# Editing a nanobody against the ATP synthase epsilon chain

The target is the epsilon chain of ATP synthase from Hyphomicrobiales, a small subunit of the enzyme's central stalk. The site spans a face of beta strands, an adjoining loop and the helical region toward the C-terminus.

Target: MAEGIKLEIVSPEKLVLSEDVRSVTVPGAEGYFTVLGDHAPMMSTLRPGFVTIVGLDGRSDHFYVRSGFADVSNAGITILAEAASSLADFDRAGIVAELEKARADLAGIEDHEQRNFVQDVINGLSNLMVEAENLNQSHVH

Starting nanobody: EVQLVESGGGVVQPGGSLRLSCVASRISGRIIEMAWYRQTPGNQRDWLATIPILDITVYADSVKGRFTVSRDNAKNTVYLQMNSLRPEDTALYYCRDAGGDYWGQGTLVTVSS

In silico complex, binder last:
């Protein structure tokens, strides 16, 4: 078998990503789950959160999604997302808005597992904000 | 700029255990994503494990079940617990900022009788 698993992330307008990766972690309806090379076939709806990739070189990368489906098969994983955002497509004002929404949501959540889920979203968006500020300050790329 | 310092390497007998640390500084409030690698002379660095922002660690098959990664965000530290060590685990061990491009200098682990 080829090294890793095939990942495709697709939005209504485009193919967002198509590559081989070591793992994909998705924000499924019952919580985050990780797909590796031996994952049993399944399908899950997605909650707002991060699709987290570990690439073949061991680096991590993140795509924020608000809704969609993950379809896991023997061939790999396809993520159908209504909207997906990466650092390359990053909108700073959009991340601020998502942070405000997530913090407001956290204030109203009592369930421990749900609070942890939203806190993970906040942590990921905060990291993206720092990365976006670094790129903006450089004005080079 | 992120700075990474590995520590905890040393000499251990086969079957023994070691715990490596990777301390990150200059993070500016970011949660550090970390990957561990090892390298033997004349070879490329081998990926061992990655711990992303979410605490869902991914392991290479060669170390799964023997090595465990953990993270202490308050100390900006990631650990590599290595158990059941074998002579083949002898290498220079590196940590890397998995979300960026910074490497530590490495810490040497020698497994010999």
């Amino acid at each position: 078998m080829a090294e890793g698993i095939k990942l495709e992330i697709v939005s209504p307008e485009k193919l967002v990503l198509s590559e081989d990766v070591r793992s994909v972690t998705v924000p499924g309806a019952e919580g985050y789950f990780t797909v590796l090379g031996d994952h049993a076939p399944m399908m899950s709806t997605l909650r707002p959160g991060f699709v987290t990739i570990v690439g073949l070189d061991g680096r991590s990368d993140h795509f924020y999604v608000r809704s969609g489906f993950a379809d896991v098969s023997n061939a790999g994983i396809t993520i159908l997302a209504e909207a997906a955002s990466s650092l390359a497509d990053f909108d700073r004002a959009g991340i601020v808005a998502e942070l405000e929404k997530a913090r407001a949501d956290l204030a109203g959540i009592e369930d421990h597992e749900q609070r942890n889920f939203v806190q993970d979203v906040i942590n990921g968006l905060s990291n993206l904000m720092v990365e976006a500020e670094n790129l903006n300050q450089s004005h080079v790329h | 700029e992120v700075q990474l310092v590995e520590s905890g390497g040393g000499v251990v007998q086969p079957g023994g255990s070691l715990r490596l640390s990777c301390v990150a500084s200059r993070i500016s409030g970011r949660i550090i994503e970390m990957a561990w690698y090892r390298q033997t002379p004349g070879n490329q660095r081998d990926w061992l494990a990655t711990i992303p922002i979410l605490d869902i660690t991914v392991y290479a098959d060669s170390v799964k079940g023997r090595f465990t990664v953990s993270r202490d965000n308050a100390k900006n530290t990631v650990y590599l617990q290595m158990n059941s060590l074998r002579p083949e685990d002898t290498a220079l061990y590196y940590c890397r900022d998995a979300g960026g491009d910074y490497w530590g200098q490495g810490t040497l682990v020698t497994v010999s009788s």

Both chains are numbered sequentially, without an antibody numbering scheme. The structures here are computed models, and the binding outcomes are computational predictions drawn from them, not measurements.

Initially, the nanobody's CDR1 loop reaches target Glu131 and His62, CDR2 lies across the strands, and CDR3 runs beside target Arg59 and Ser60. Each design edits the best so far, called the reference.

## Arg30His/Glu33Leu

Arg30His/Glu33Leu is likely a major setback. In the reference, Arg30 forms a salt bridge with target Glu131, and Glu33 hydrogen-bonds to target Ser60 and His62. Leucine cannot make such bonds, but the model finds no reliable placement for this design, so the cause is uncertain.

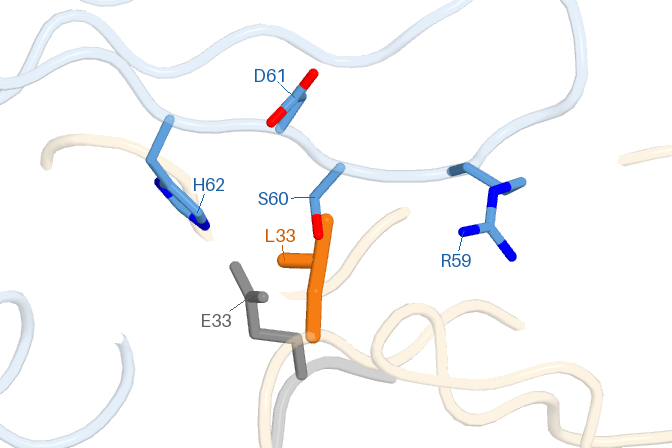
Glu33Leu overlaid on the reference pose near target Ser60 and His62, with the old side chain gray, the new one orange and target residues blue. In every panel, a dashed line is a polar contact in that particular model; only those that persist from model to model count as bonds in the text.

## Glu33Arg/Ile56Thr/Val58Trp

Predicted binding, given Glu33Arg/Ile56Thr/Val58Trp, drops sharply. The edits reverse the charge facing target Ser60 and His62, put a polar group against target Thr34, and add bulk beside target Ser23 and Val54. Any could be responsible, and again no trustworthy pose emerges.

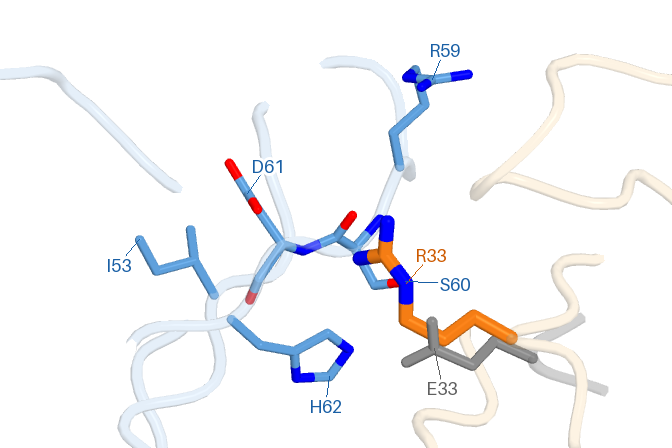
Glu33Arg overlaid on the reference pose near target Arg59, Ser60 and His62.

## Arg30Gly/Glu33Asp/Gly99Arg

With Arg30Gly/Glu33Asp/Gly99Arg, modeled binding improves. The nanobody shifts, and Gly30 gives up the salt bridge to target Glu131. The shorter Asp33 keeps the hydrogen bonds to target Ser60 and His62.

In CDR3, where Gly99 only grazed the target, Arg99 rests against target His62 and hydrogen-bonds to Arg59, His139 and the Leu135 backbone. CDR1 also picks up target Ser138. Reaching the C-terminal helix may help, though the edits share the credit. This becomes the reference.

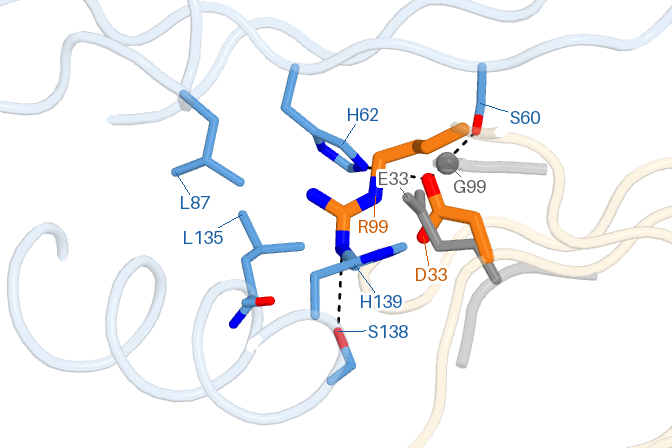
Gly99Arg and Glu33Asp near target Ser60, His62, Leu135 and His139, with the old binder overlaid on the new pose.

## Gly29Ser/Asp55Gly

Gly29Ser/Asp55Gly brings a predicted gain in affinity. Ser29 in CDR1 turns a glancing contact into a hydrogen bond with target Gln137. In CDR2, Asp55 had no stable partner, and Gly55 only brushes target Thr25 and Thr34. The added bond or a more flexible CDR2 could explain the gain. Both edits carry forward.

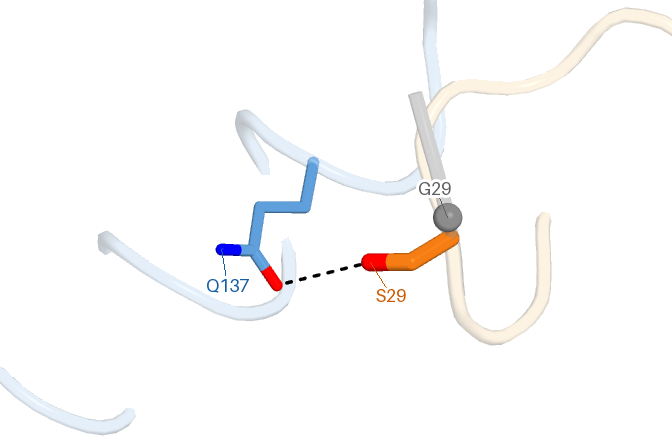
Gly29Ser beside target Gln137.

## Leu54Ser/Arg96Trp

Leu54Ser/Arg96Trp is likely a setback. Leu54 in CDR2 lay against target Tyr32, whereas serine hydrogen-bonds to target Thr52. Trp96 in CDR3 removes a like-charge pairing with target Arg59 and contacts both it and Gly58. That sounds helpful, so lost hydrophobic contact at binder position 54 is a plausible cost.

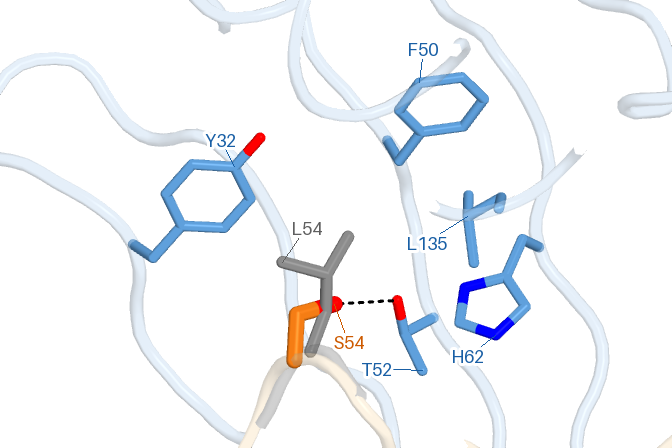
Leu54Ser among target Tyr32, Phe50 and Thr52.

## Thr50Trp/Ile56Leu

Given Thr50Trp/Ile56Leu, computed binding falls steeply. Thr50 in CDR2 sat against target Val54 and hydrogen-bonded to the target's Gly58 backbone. Tryptophan touches Val54 and Ser60 but loses that bond, while Leu56 lets go of target Thr34. Framework residues Tyr37 and Trp47 both lose target Asp57, suggesting that the large ring disturbs their seating on this loop.

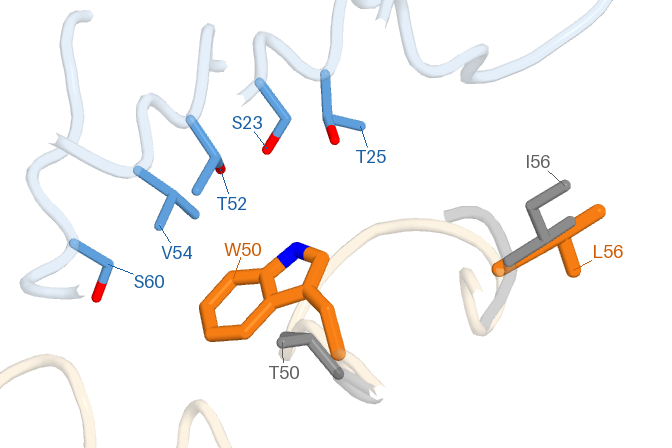
Thr50Trp and Ile56Leu near target Thr25, Val54 and Ser60, with the old binder overlaid on the new pose.

## Asp33Leu/Asp97Leu

With Asp33Leu/Asp97Leu, predicted binding worsens greatly. The pose moves, and Leu33 lies against target Glu131, abandoning the hydrogen bonds to Ser60 and His62. Position 97 in CDR3 stays marginal, grazing target Leu135 instead of His139. The loss fits a need for a small hydrogen-bond acceptor at binder position 33.

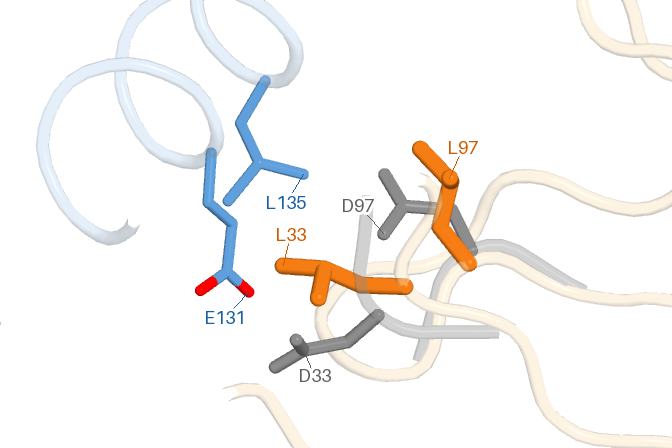
Asp33Leu and Asp97Leu near target Glu131 and Leu135, with the old binder overlaid on the new pose.

## Ser29Gly/Arg99Asn

Ser29Gly/Arg99Asn shows essentially no change in predicted affinity. Gly29 loses the bond to target Gln137, and Asn99 trades arginine's reach for a hydrogen bond to the target's Ser60 backbone. As the pose shifts, binder Ile53 and Leu54 find target Leu128, which may compensate. Neither Ser29 nor Arg99 looks indispensable, but the reference stays.

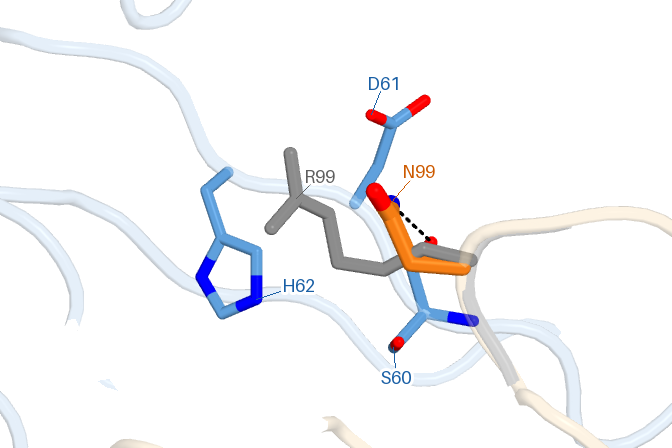
Arg99Asn near target Ser60 and His62, with the old binder overlaid on the new pose.

## Thr50Val/Ile53Phe

Thr50Val/Ile53Phe is likely a step backward. Valine stays against target Val54 but lacks the hydroxyl to bond with target Gly58. Phe53 in CDR2 extends isoleucine's contact with target Leu135 to Glu131 and Asn134, and binder Asp61 gains a salt bridge to target Arg22. These contacts do not readily explain the decline.

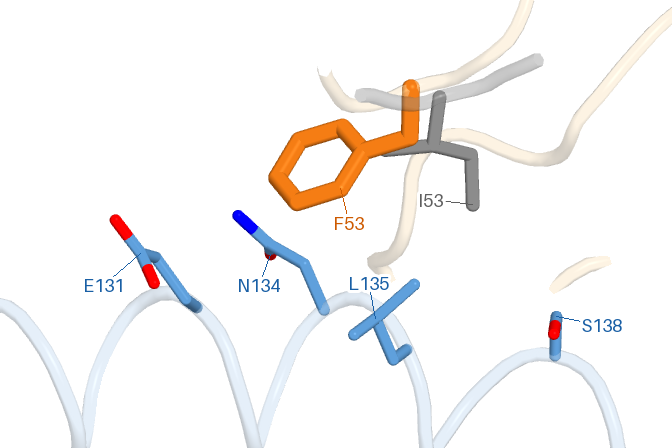
Ile53Phe beside target Glu131, Asn134 and Leu135.

## Ser29Thr/Thr50Leu

Modeled binding, given Ser29Thr/Thr50Leu, stays level. Thr29 loses the hydrogen bond to target Gln137, while neighboring Ser28 gains bonds to target Ser138. Leu50 gives up the bond to target Gly58 but nestles against Val54, Arg59 and Ser60. The hydroxyl of Thr50 therefore seems replaceable, at least in this combination.

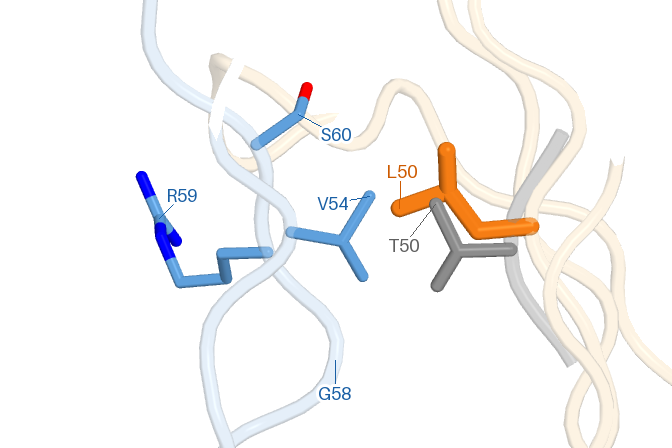
Thr50Leu among target Val54, Gly58, Arg59 and Ser60.

## Ile53Val/Gly100Leu

With Ile53Val/Gly100Leu, predicted binding holds. The smaller Val53 preserves hydrophobic contact with target Leu135. Gly100 in CDR3 only skimmed target Arg59, and leucine finds no lasting partner. Binder Asp101 loses its salt bridge to Arg59, apparently at little net cost.

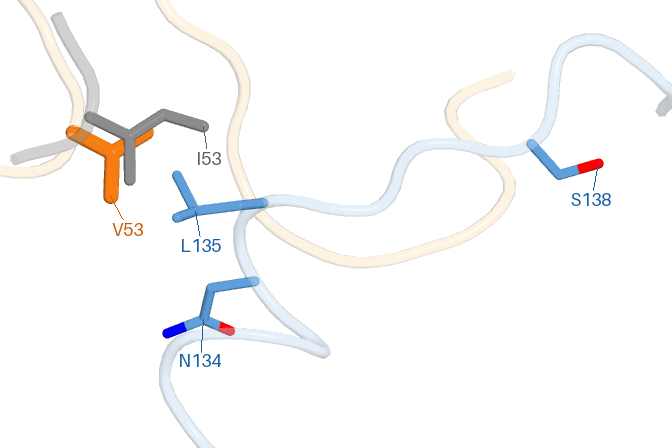
Ile53Val beside target Asn134, Leu135 and Ser138.

## Asp33His/Arg96Ala

Asp33His/Arg96Ala brings a predicted loss in affinity. In a shifted pose, His33 bonds to target Ser138 instead of Ser60 and His62. Ala96 no longer reaches target Arg59, and binder Arg99 and Asp101 lose their bonds to it too. Any relief of charge repulsion seems outweighed by a looser hold on this strand.

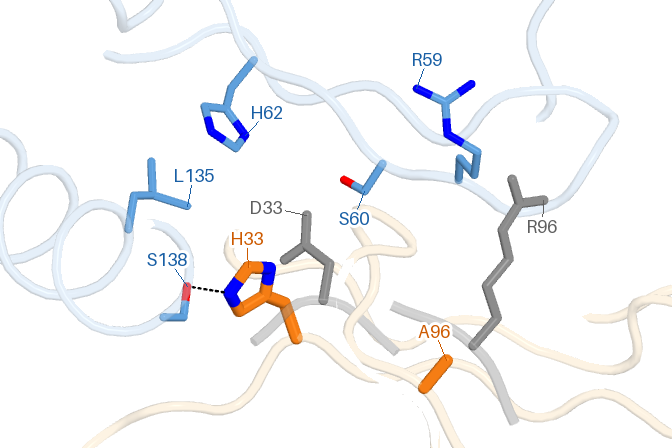
Asp33His and Arg96Ala near target Arg59, Ser60, His62 and Ser138.

## Leu54Gly/Ala98Val/Arg99Leu

Leu54Gly/Ala98Val/Arg99Leu is likely a severe setback. Gly54 loses the contact with target Tyr32. Ala98 in CDR3 shared a backbone hydrogen bond with target Ser60, whereas valine merely leans on Arg59 and Ser60. Leu99 keeps target His62 but none of arginine's hydrogen bonds, and the pose shifts. Weakening CDR2 packing and CDR3 bonding together probably explains the drop.

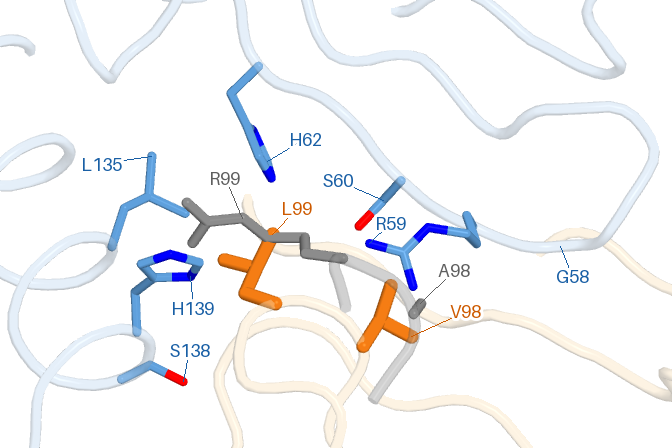
Arg99Leu and Ala98Val near target Arg59, Ser60 and His62.

## Ser28Phe/Pro52Gln/Asp97Tyr

Given Ser28Phe/Pro52Gln/Asp97Tyr, computed binding drops. Phe28 in CDR1 forfeits serine's hydrogen bond to the target's Gln137 backbone. Pro52 in CDR2 rested on target Thr52; glutamine hydrogen-bonds to it and to Ser60. Tyr97 reaches target Glu131. However, the nanobody moves and CDR2 loses target Leu135 and Thr34, so the new bonds may come at the expense of fit.

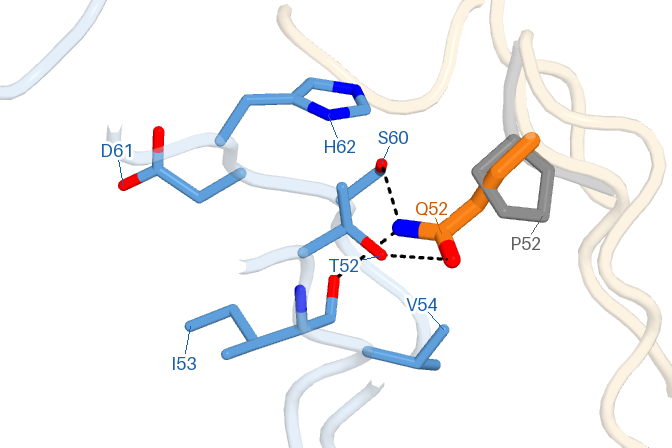
Pro52Gln near target Thr52, Val54 and Ser60, with the old binder overlaid on the new pose.

## Pro52Phe/Asp97His

With Pro52Phe/Asp97His, modeled binding worsens dramatically. Phe52 spreads beyond target Thr52 to Val54, Ser60 and His62, and the once peripheral position 97 engages target Glu131 and Leu135. The pose shifts, separating binder Trp47 from target Asp57 and breaking Thr50's bond to target Gly58. Extra bulk may be displacing the nanobody.

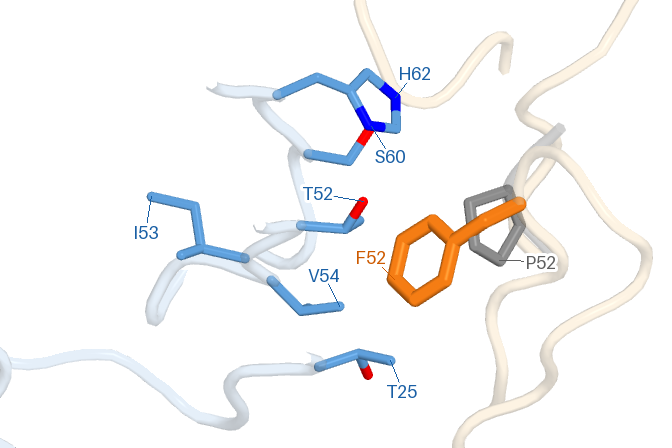
Pro52Phe near target Thr52, Val54, Ser60 and His62, with the old binder overlaid on the new pose.

## Ile31Gly/Leu54Phe

Ile31Gly/Leu54Phe yields a predicted gain in affinity. Ile31 in CDR1 only brushed target Ser138, whereas Gly31 hydrogen-bonds to it through its backbone. Phe54 leaves target Tyr32 to settle against Phe50, Glu131 and Leu135. An aromatic ring plausibly suits this largely hydrophobic patch between strand and helix, though either edit could drive the gain. Both are kept.

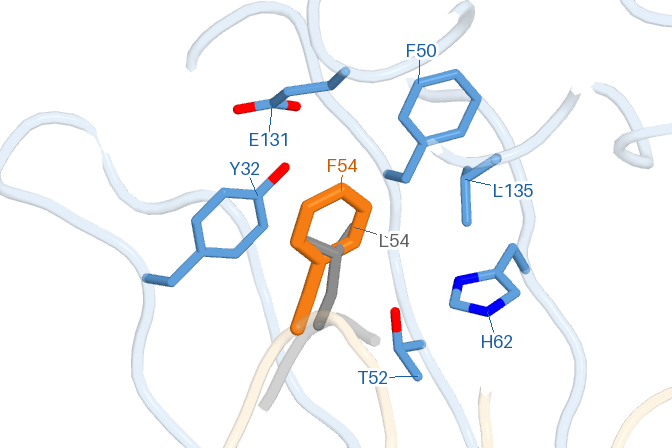
Leu54Phe among target Tyr32, Phe50, Glu131 and Leu135.

## What this target wants

The best design carries Gly29Ser/Arg30Gly/Ile31Gly/Glu33Asp/Leu54Phe/Asp55Gly/Gly99Arg. Its interface is confidently modeled, and it is predicted to bind far better than the start.

Final nanobody: EVQLVESGGGVVQPGGSLRLSCVASRISSGGIDMAWYRQTPGNQRDWLATIPIFGITVYADSVKGRFTVSRDNAKNTVYLQMNSLRPEDTALYYCRDARGDYWGQGTLVTVSS

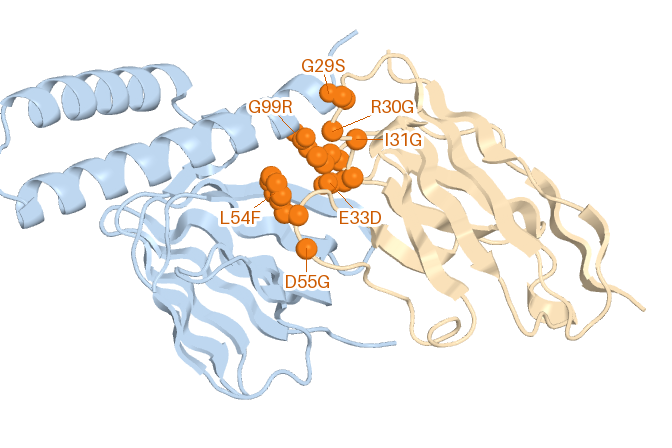
The final complex, with the target pale blue, the binder pale orange and side chains that differ from the start as orange spheres.

Because edits always came in groups, single-position lessons are inferences. The predictions favor an acidic residue at binder position 33 to hydrogen-bond with target Ser60 and His62, and a large hydrophobic one at binder position 54 against target Phe50 and Leu135.

Along target Arg59 and Ser60, they favor a small Ala98 that pairs backbones, a polar residue at 99, and keeping Arg96 despite its charge. In CDR1, Ser28 and Gly31 bond to target Gln137 and Ser138. Compact Thr50 and Pro52 sit on the strands, while framework Tyr37 and Trp47 hold the loop around target Asp57.

The predictions disfavor leucine, arginine or histidine at binder position 33, shrinking position 54, and placing aromatic rings at 50, 52, 53 or 97. Extra contacts alone do not reliably raise predicted affinity, especially when existing ones are displaced.